Client: My target is a glyoxalase/bleomycin resistance protein/dioxygenase superfamily protein, and my binder is a nanobody, numbered sequentially.

Target: MTIRRVVPDIRCDDLDGSRRFYGLLGFVEVMNLGWVTTLASPSNPTAQLTLMGEDATAAVHPDMSIEVDDVDAVYATVVAAGAEIVHPLQDEEWGVRRFFVRDPNGQVVNVVGHL

Starting nanobody: EVQLVESGGGLVQAGGSLRLSCAASGFTISNSAIYWYRQAPGKEREWVAAISNGGTTNYADSVKGRFTISRDNSKNTVYLQMNSLKPEDTAVYYCNVWPYPSPYLSRQYWGQGTQVTVSS

In silico complex, binder last:
């Protein structure tokens, strides 16, 4: 099992202000779908974060995404430890297999592997 | 499937110009950022330029003012216009993309590279 990438998922009340703030730190916008934006280091694309604007629908929002090479093994481990699964392990249309799990502090972790 | 094909490299005299192309297939570049990197012999790969899906551009200090990244969404292609070339710009140039939208992590893809050689 290898962790490949860890990405903060940041809910933003002020998406434009947040984009400008992280720009001061050297992040550049690499994808923008309006309500969701990915920022990354220009010199290291895996140094990235996600900014999420307001969604009028109350949906489960992860606080971070962790890319792993074996999502099924991680799932089995966290279930055996009694962790709260808040999004079931499943394949998604965009080519990942993922689940969401709550950590001991109430943070929601999106654990994801590429298919 | 995602593919990136770089072209436009070659041998050029110092002070000259080249335009590199990165042609994408298997995804639409309008939804992704495209990066240019380069790697000189015996050196680590270094970032050169990036263009976002919205058209925002960024450059490494070593090329700012000399290189221009642009995109043509109708041809699904990104360009790197390189002017005032120096021998230090000699390298294999690669394009790199992360084709899937946020918030979910996508796999990155690299092209095969195109050689740029700048002679004095």
């Amino acid at each position: 099992m290898t962790i490949r990438r860890v990405v903060p998922d940041i809910r933003c009340d002020d998406l434009d202000g947040s984009r400008r703030f992280y720009g001061l730190l050297g992040f550049v916008e690499v994808m923008n779908l309006g309500w969701v934006t990915t920022l990354a280091s220009p010199s290291n694309p895996t140094a990235q974060l996600t900014l999420m604007g307001e969604d009028a629908t109350a949906a489960v929002h992860p606080d971070m995404s962790i890319e792993v090479d074996d999502v099924d093994a991680v799932y089995a481990t966290v279930v055996a430890a009694g962790a709260e699964i808040v999004h079931p392990l499943q394949d998604e249309e965009w080519g990942v297999r993922r689940f969401f799990v709550r950590d001991p502090n109430g943070q929601v972790v999106n654990v994801v592997g590429h298919l | 499937e995602v593919q990136l094909v770089e072209s436009g490299g070659g041998l050029v005299q110092a002070g000259g110009s080249l335009r590199l192309s990165c042609a994408a297939s298997g995804f639409t570049i309008s939804n992704s950022a495209i990066y240019w990197y380069r790697q000189a012999p015996g050196k680590e790969r270094e970032w050169v330029a990036a263009i976002s899906n919205g058209g925002t551009t960024n450059y490494a200090d070593s090329v700012k003012g000399r290189f221009t990244i642009s995109r043509d969404n109708s041809k699904n292609t990104v360009y790197l216009q390189m002017n005032s070339l120096k021998p230090e710009d000699t390298a294999v140039y690669y394009c790199n993309v992360w084709p899937y939208p946020s918030p979910y992590l996508s796999r990155q893809y690299w092209g095969q590279g195109t050689q740029v050689t700048v002679s004095s």

Where does it sit?

Consultant: Across the target's strands and neighboring loops. CDR1 and CDR2 meet target Val30 to Asn32, the framework meets Pro42, and CDR3 reaches Arg5, Trp94 and His114. All structures and binding effects here are computed, not measured.

Client: In the opening round, is predicted binding preserved, improved or reduced by N53D with S102W?

Consultant: Reduced. Binder Asn53 in CDR2 touches target Met31 and hydrogen-bonds to Asn32's backbone, while Ser102 in CDR3 grazes Met31, Leu33 and Thr38. The variant has no reliable placement; either charge or bulk could be responsible.

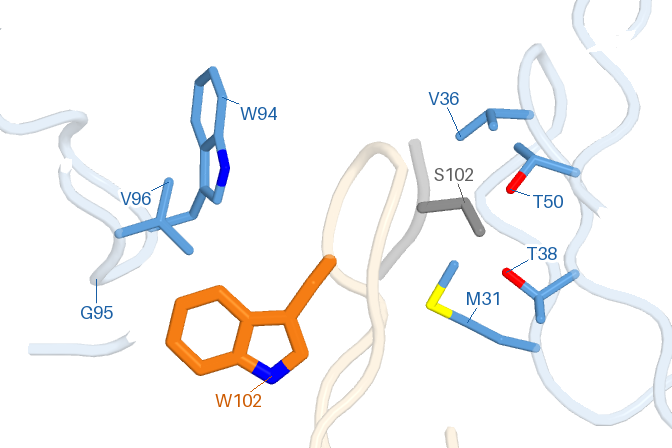
S102W near target Met31, Thr38 and Trp94, with the old side chain gray, the new orange and target residues blue. Dashes in these pictures mark polar contacts in a single prediction; the description keeps to bonds found in a majority of the models.

Client: Classify expected binding after P99D: increased, decreased or unchanged?

Consultant: Increased, making this the reference, the design that later swaps build on. Neither residue holds a target contact, but binder Tyr100 gains target Val30, and Tyr104 trades Arg98 for Val112 and a backbone hydrogen bond to Arg5. Removing proline may let CDR3 resettle.

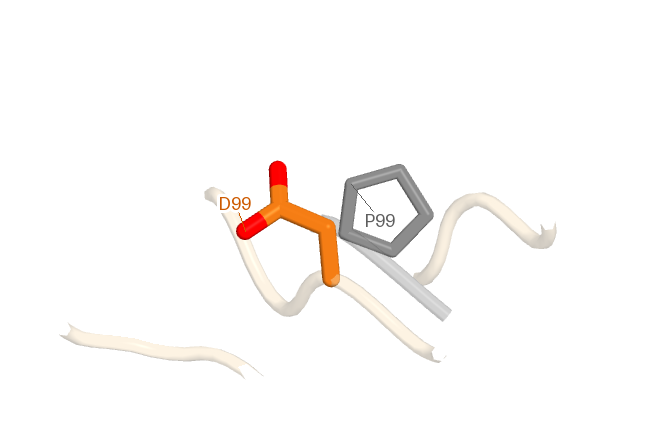
P99D, the old binder overlaid on the new pose, with no target residue close enough to draw.

Client: Up, down or flat: what is predicted for W98R?

Consultant: Down. Binder Trp98 lies against target Pro45 and Thr46. Arginine keeps only Pro45 and brings positive charge near target Arg5, probably a repulsion.

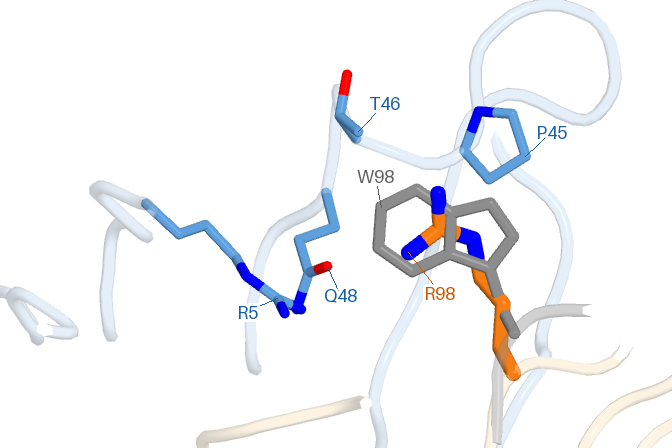
W98R beside target Arg5, Pro45 and Thr46.

Client: Do W98H and Y100V together weaken or strengthen the modelled association?

Consultant: They weaken it. Histidine hydrogen-bonds to target Gln48 and Pro45's backbone, but valine loses Tyr100's contacts with target Val30, Met31 and Thr38. The lost packing may outweigh the new bonds, though the swaps aren't separated.

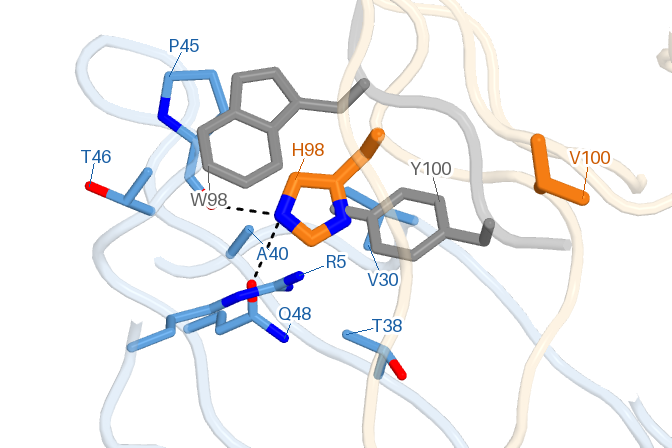
W98H and Y100V near target Val30, Thr38, Pro45 and Gln48.

Client: What's the predicted outcome of Y100D?

Consultant: A reduction. Aspartate only brushes target Met31, and the binder shifts. A short, charged group seems a poor replacement for a ring on this largely nonpolar patch.

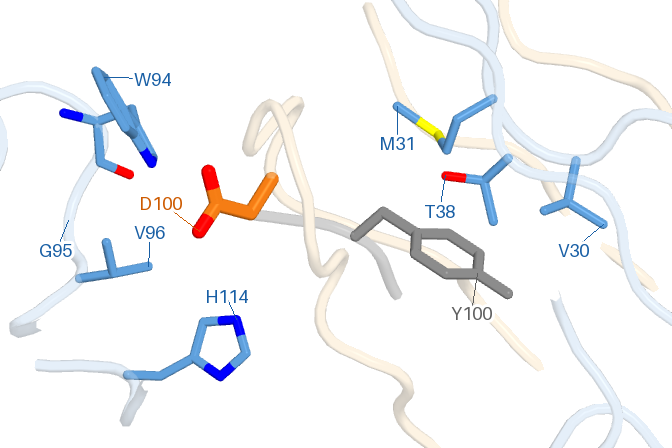
Y100D near target Val30, Met31 and Thr38.

Client: Does S106A preserve, improve or reduce computed binding?

Consultant: It improves it and joins the reference. Serine hydrogen-bonds to target Arg5; alanine rests against that residue and bonds through its backbone to Glu67. A methyl group may seat this stretch of CDR3 better.

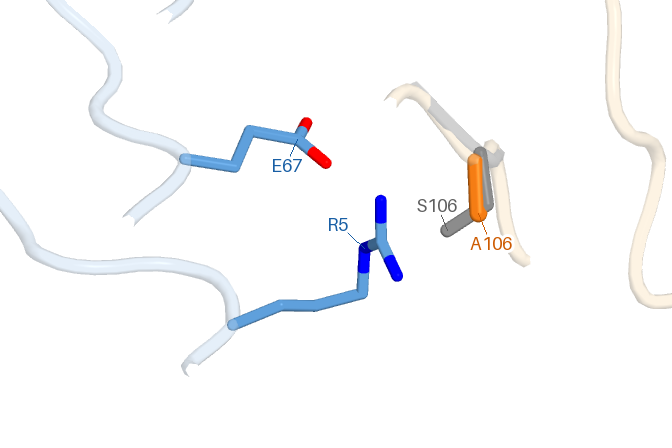
S106A beside target Arg5 and Glu67.

Client: How would you classify predicted binding with N53I, P103I and A106S?

Consultant: Sharply decreased, with no dependable pose. The swaps remove binder Asn53, which bonds to target Val30's backbone, and Pro103, nestled among Leu33, Trp35, Val36 and Trp94. They also undo the favorable alanine, so blame can't be assigned.

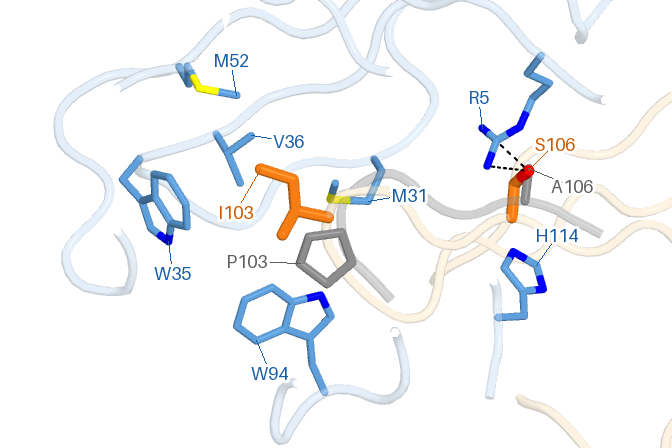
P103I and A106S near target Arg5, Trp35, Val36 and Trp94.

Client: Is expected binding up, down or flat with R107E?

Consultant: Flat, so the reference stays. Like arginine, glutamate hydrogen-bonds to target His114. It adds a salt bridge to Arg4 but sits near negative Glu67, and the two effects may cancel.

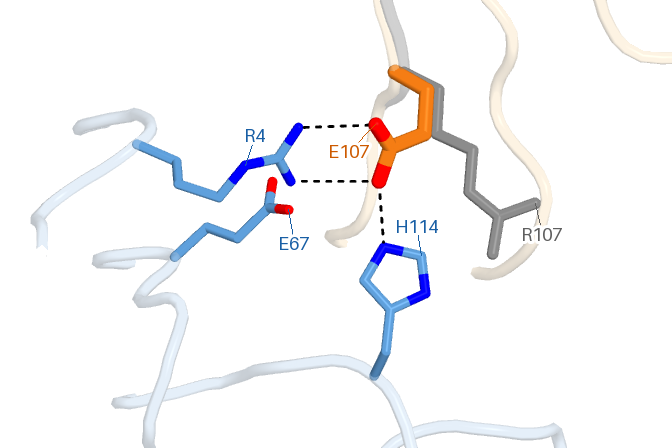
R107E among target Arg4, Glu67 and His114.

Client: Do N58Y, P101L and R107E weaken or strengthen predicted binding?

Consultant: They weaken it greatly. Binder position 58 moves from target Pro42 to Val28, Leu101 presses on His114 where proline barely reaches, and Glu107 pairs with Arg5. Binder Tyr100 loses Val30 and Thr38, suggesting a disturbed CDR3.

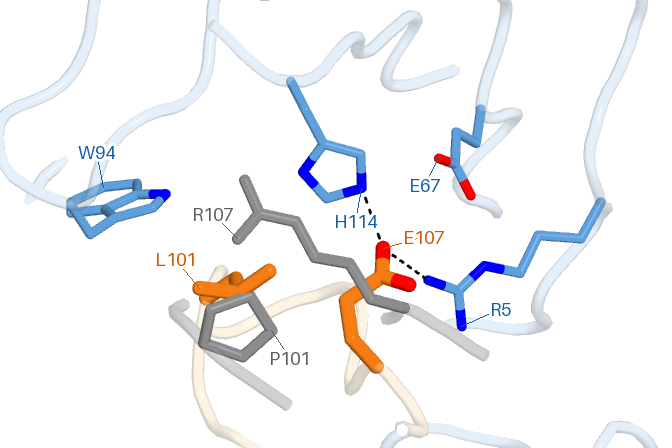
R107E and P101L near target Arg5, Glu67 and His114.

Client: What outcome is computed for Y100E?

Consultant: A large reduction, with no convincing placement. Glutamate is longer than aspartate, but presumably still puts charge where the ring covers target Val30, Met31 and Thr38.

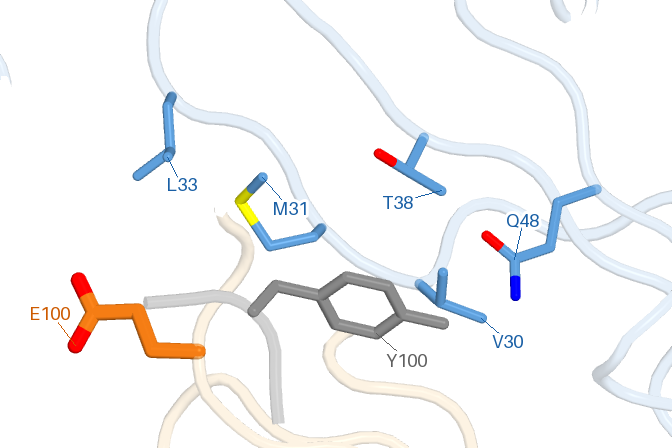
Y100E overlaid on the reference pose, near target Val30, Met31 and Thr38.

Client: Is modelled binding preserved, improved or reduced by Y100L?

Consultant: Greatly reduced, again without a trustworthy pose. Nonpolar character alone seems insufficient against target Met31 and Thr38; tyrosine's shape or hydroxyl may matter.

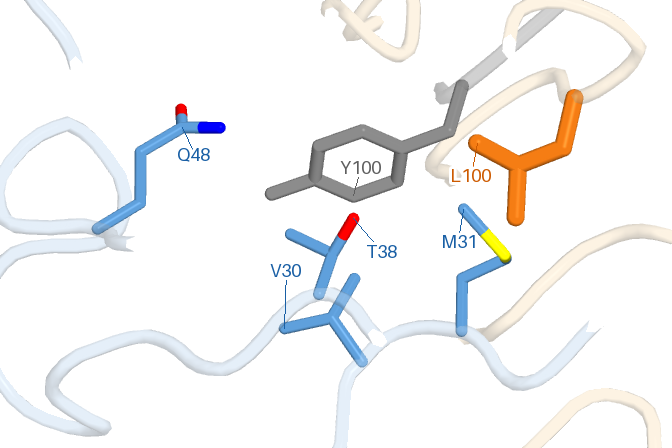
Y100L near target Val30, Met31 and Thr38.

Client: Classify the predicted effect of N58Y with R107E.

Consultant: Increased binding, and both enter the reference. Binder Tyr58 leaves target Pro42 to cover Val28 and hydrogen-bond to Glu29's backbone, while Glu107 pairs with Arg4. Since R107E alone is neutral, tyrosine probably supplies the gain. The comparison also implicates P101L in round nine's drop.

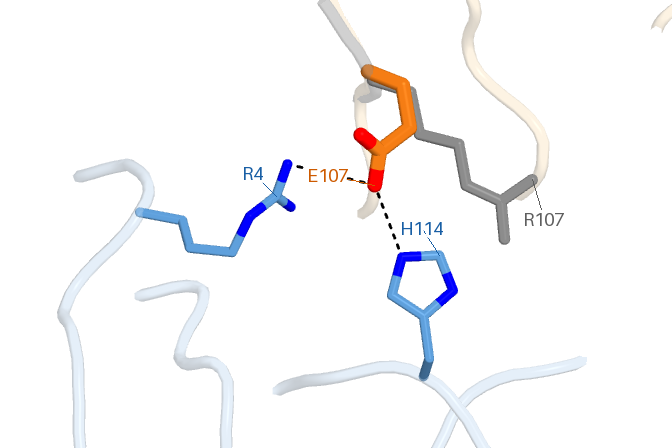
R107E beside target Arg4 and His114.

Client: Up, down or flat for Y100F, as modelled?

Consultant: Down. Phenylalanine keeps target Met31 and Thr38 and adds Val30, so its packing doesn't explain the loss. That points tentatively to the missing hydroxyl.

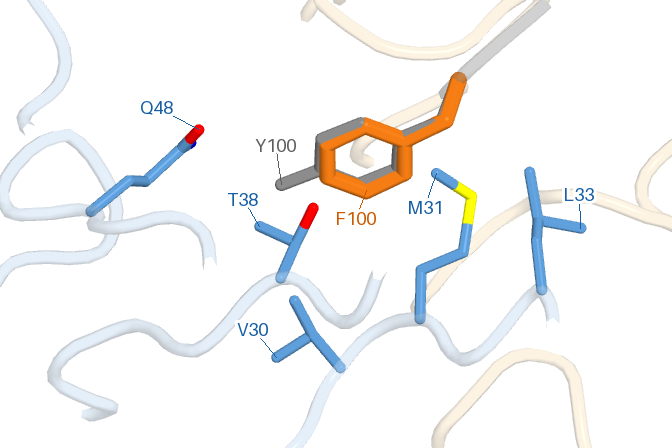
Y100F near target Met31, Thr38 and Gln48.

Client: Is S52Y expected to weaken or strengthen the association?

Consultant: To weaken it greatly. Binder Ser52 touches target Val30; tyrosine also reaches Val28 and Pro42. However, binder Ala33 loses Val30 and Tyr37 loses its bond to Pro42's backbone, suggesting that the ring crowds its neighbors.

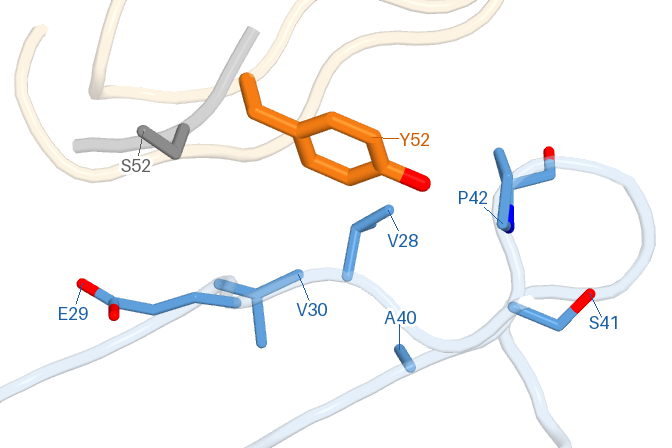
S52Y among target Val28, Val30 and Pro42.

Client: What's the predicted binding outcome of S102N?

Consultant: No meaningful shift, so serine stays. It hydrogen-bonds to the backbones of target Trp94 and Gly95. Asparagine keeps the Gly95 bond and leans on Trp94 and Val96, apparently an even trade.

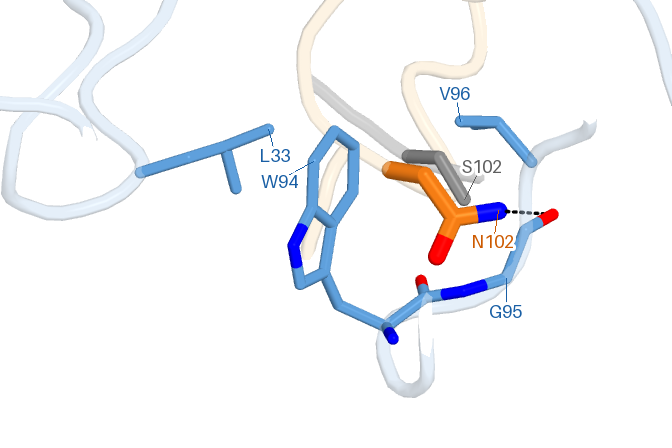
S102N beside target Trp94, Gly95 and Val96.

Client: Does Y58M preserve, improve or reduce expected binding?

Consultant: It reduces it. Methionine still touches target Val28 but loses the hydrogen bond to Glu29's backbone, which suggests tyrosine offers more than bulk.

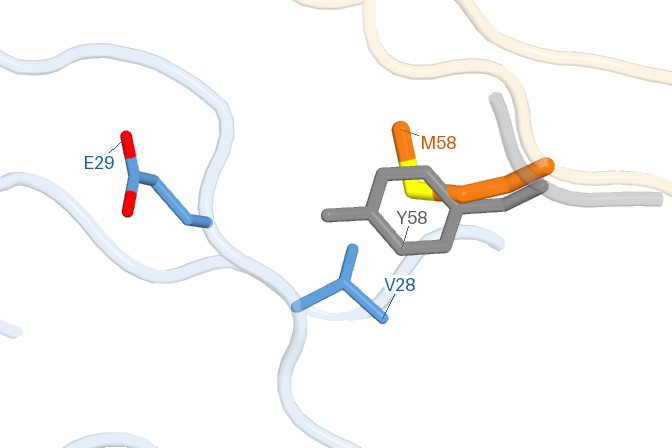
Y58M beside target Val28 and Glu29.

Client: Increased, decreased or unchanged: what is computed for A50V?

Consultant: About unchanged, and it isn't kept. Binder Ala50 in CDR2 has no lasting contact, and valine only skims target Val28 and Val30, probably too lightly to matter.

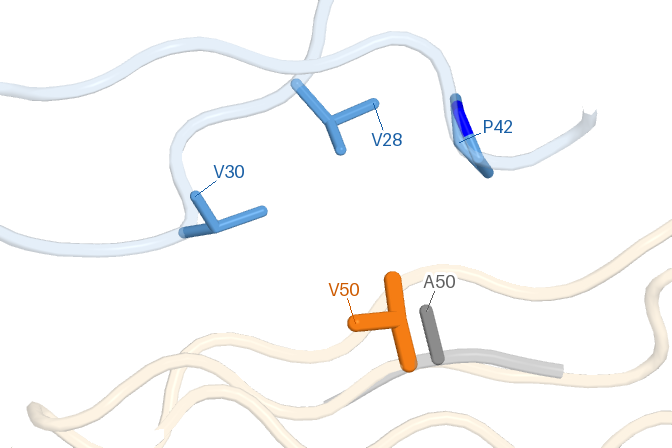
A50V near target Val28, Val30 and Pro42.

Client: Do P101L and A106Y send predicted binding up, down or neither?

Consultant: Far down. Leucine again presses on target His114. Tyrosine reaches Gln48 but gives up alanine's backbone bonds to Arg4 and Glu67, and binder Ser102 loses its bonds to Trp94 and Gly95. Either swap could be displacing the loop.

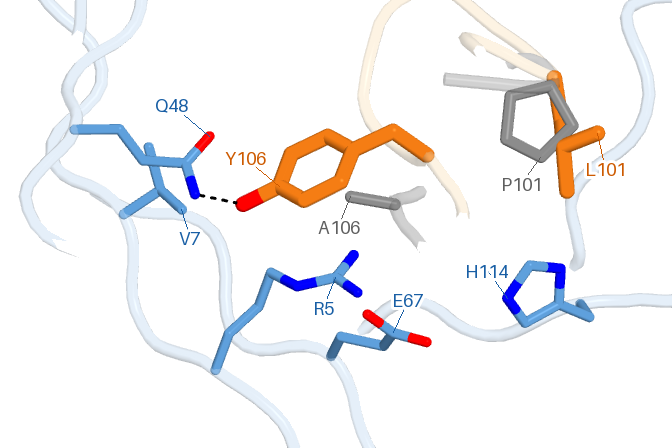
A106Y and P101L near target Arg5, Gln48, Glu67 and His114.

Client: Do P101K, S102V and Y104F weaken or strengthen the modelled association?

Consultant: They strengthen it, and all three are kept. Lys101, unlike leucine, makes no steady contact. Val102 exchanges serine's hydrogen bonds for packing on target Val96. Phe104 loses Ser65 but retains Trp35, Met52, Trp94 and Val112, nonpolar surroundings that may suit it. Binder Tyr100 also gains a hydrogen bond to target Gln48. No single swap can claim the gain.

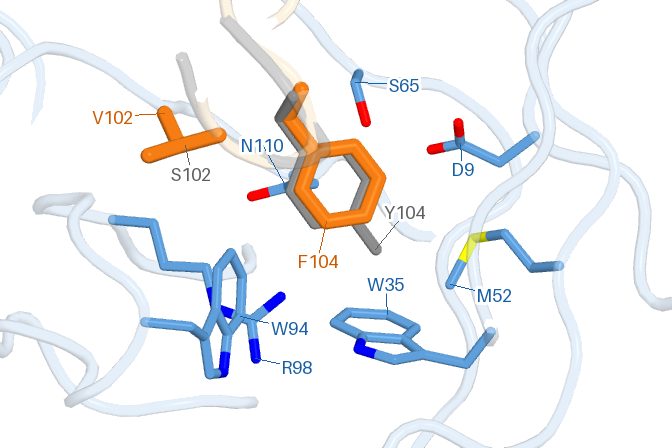
Y104F and S102V near target Trp35, Met52, Ser65 and Trp94.

Client: Which design comes out best overall?

Consultant: That one, carrying N58Y, P99D, P101K, S102V, Y104F, S106A and R107E. It is predicted to bind far better than the start, with a confidently modelled interface.

Final nanobody: EVQLVESGGGLVQAGGSLRLSCAASGFTISNSAIYWYRQAPGKEREWVAAISNGGTTYYADSVKGRFTISRDNSKNTVYLQMNSLKPEDTAVYYCNVWDYKVPFLAEQYWGQGTQVTVSS

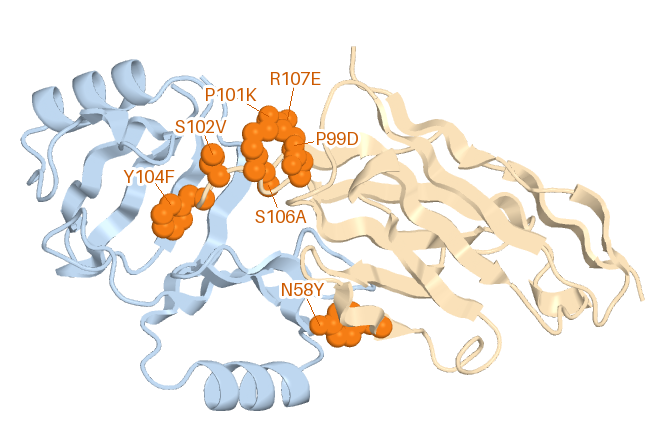
The final complex, target pale blue and binder pale orange, with side chains that differ from the start as orange spheres.

Client: So what does this target want?

Consultant: The predictions favor aromatic binder residues on its nonpolar patches: Trp98 on target Pro45 and Thr46, Phe104 among Trp35, Met52 and Trp94, and tyrosine specifically at 58 and 100, where it can both pack and hydrogen-bond, to Glu29's backbone and Gln48 respectively.

They favor small side chains at binder 52 and 106, and aspartate over proline at 99. Binder Asn53, along target Val30 to Asn32, and Pro103, against Trp35 and Trp94, look worth keeping, though neither is changed alone. Position 107 accepts either charge.

They disfavor arginine at 98, acidic or aliphatic residues at 100, leucine at 101, and bulky rings at 52 and possibly 106. Extra contacts seem to help only when the surrounding packing and backbone bonds largely survive.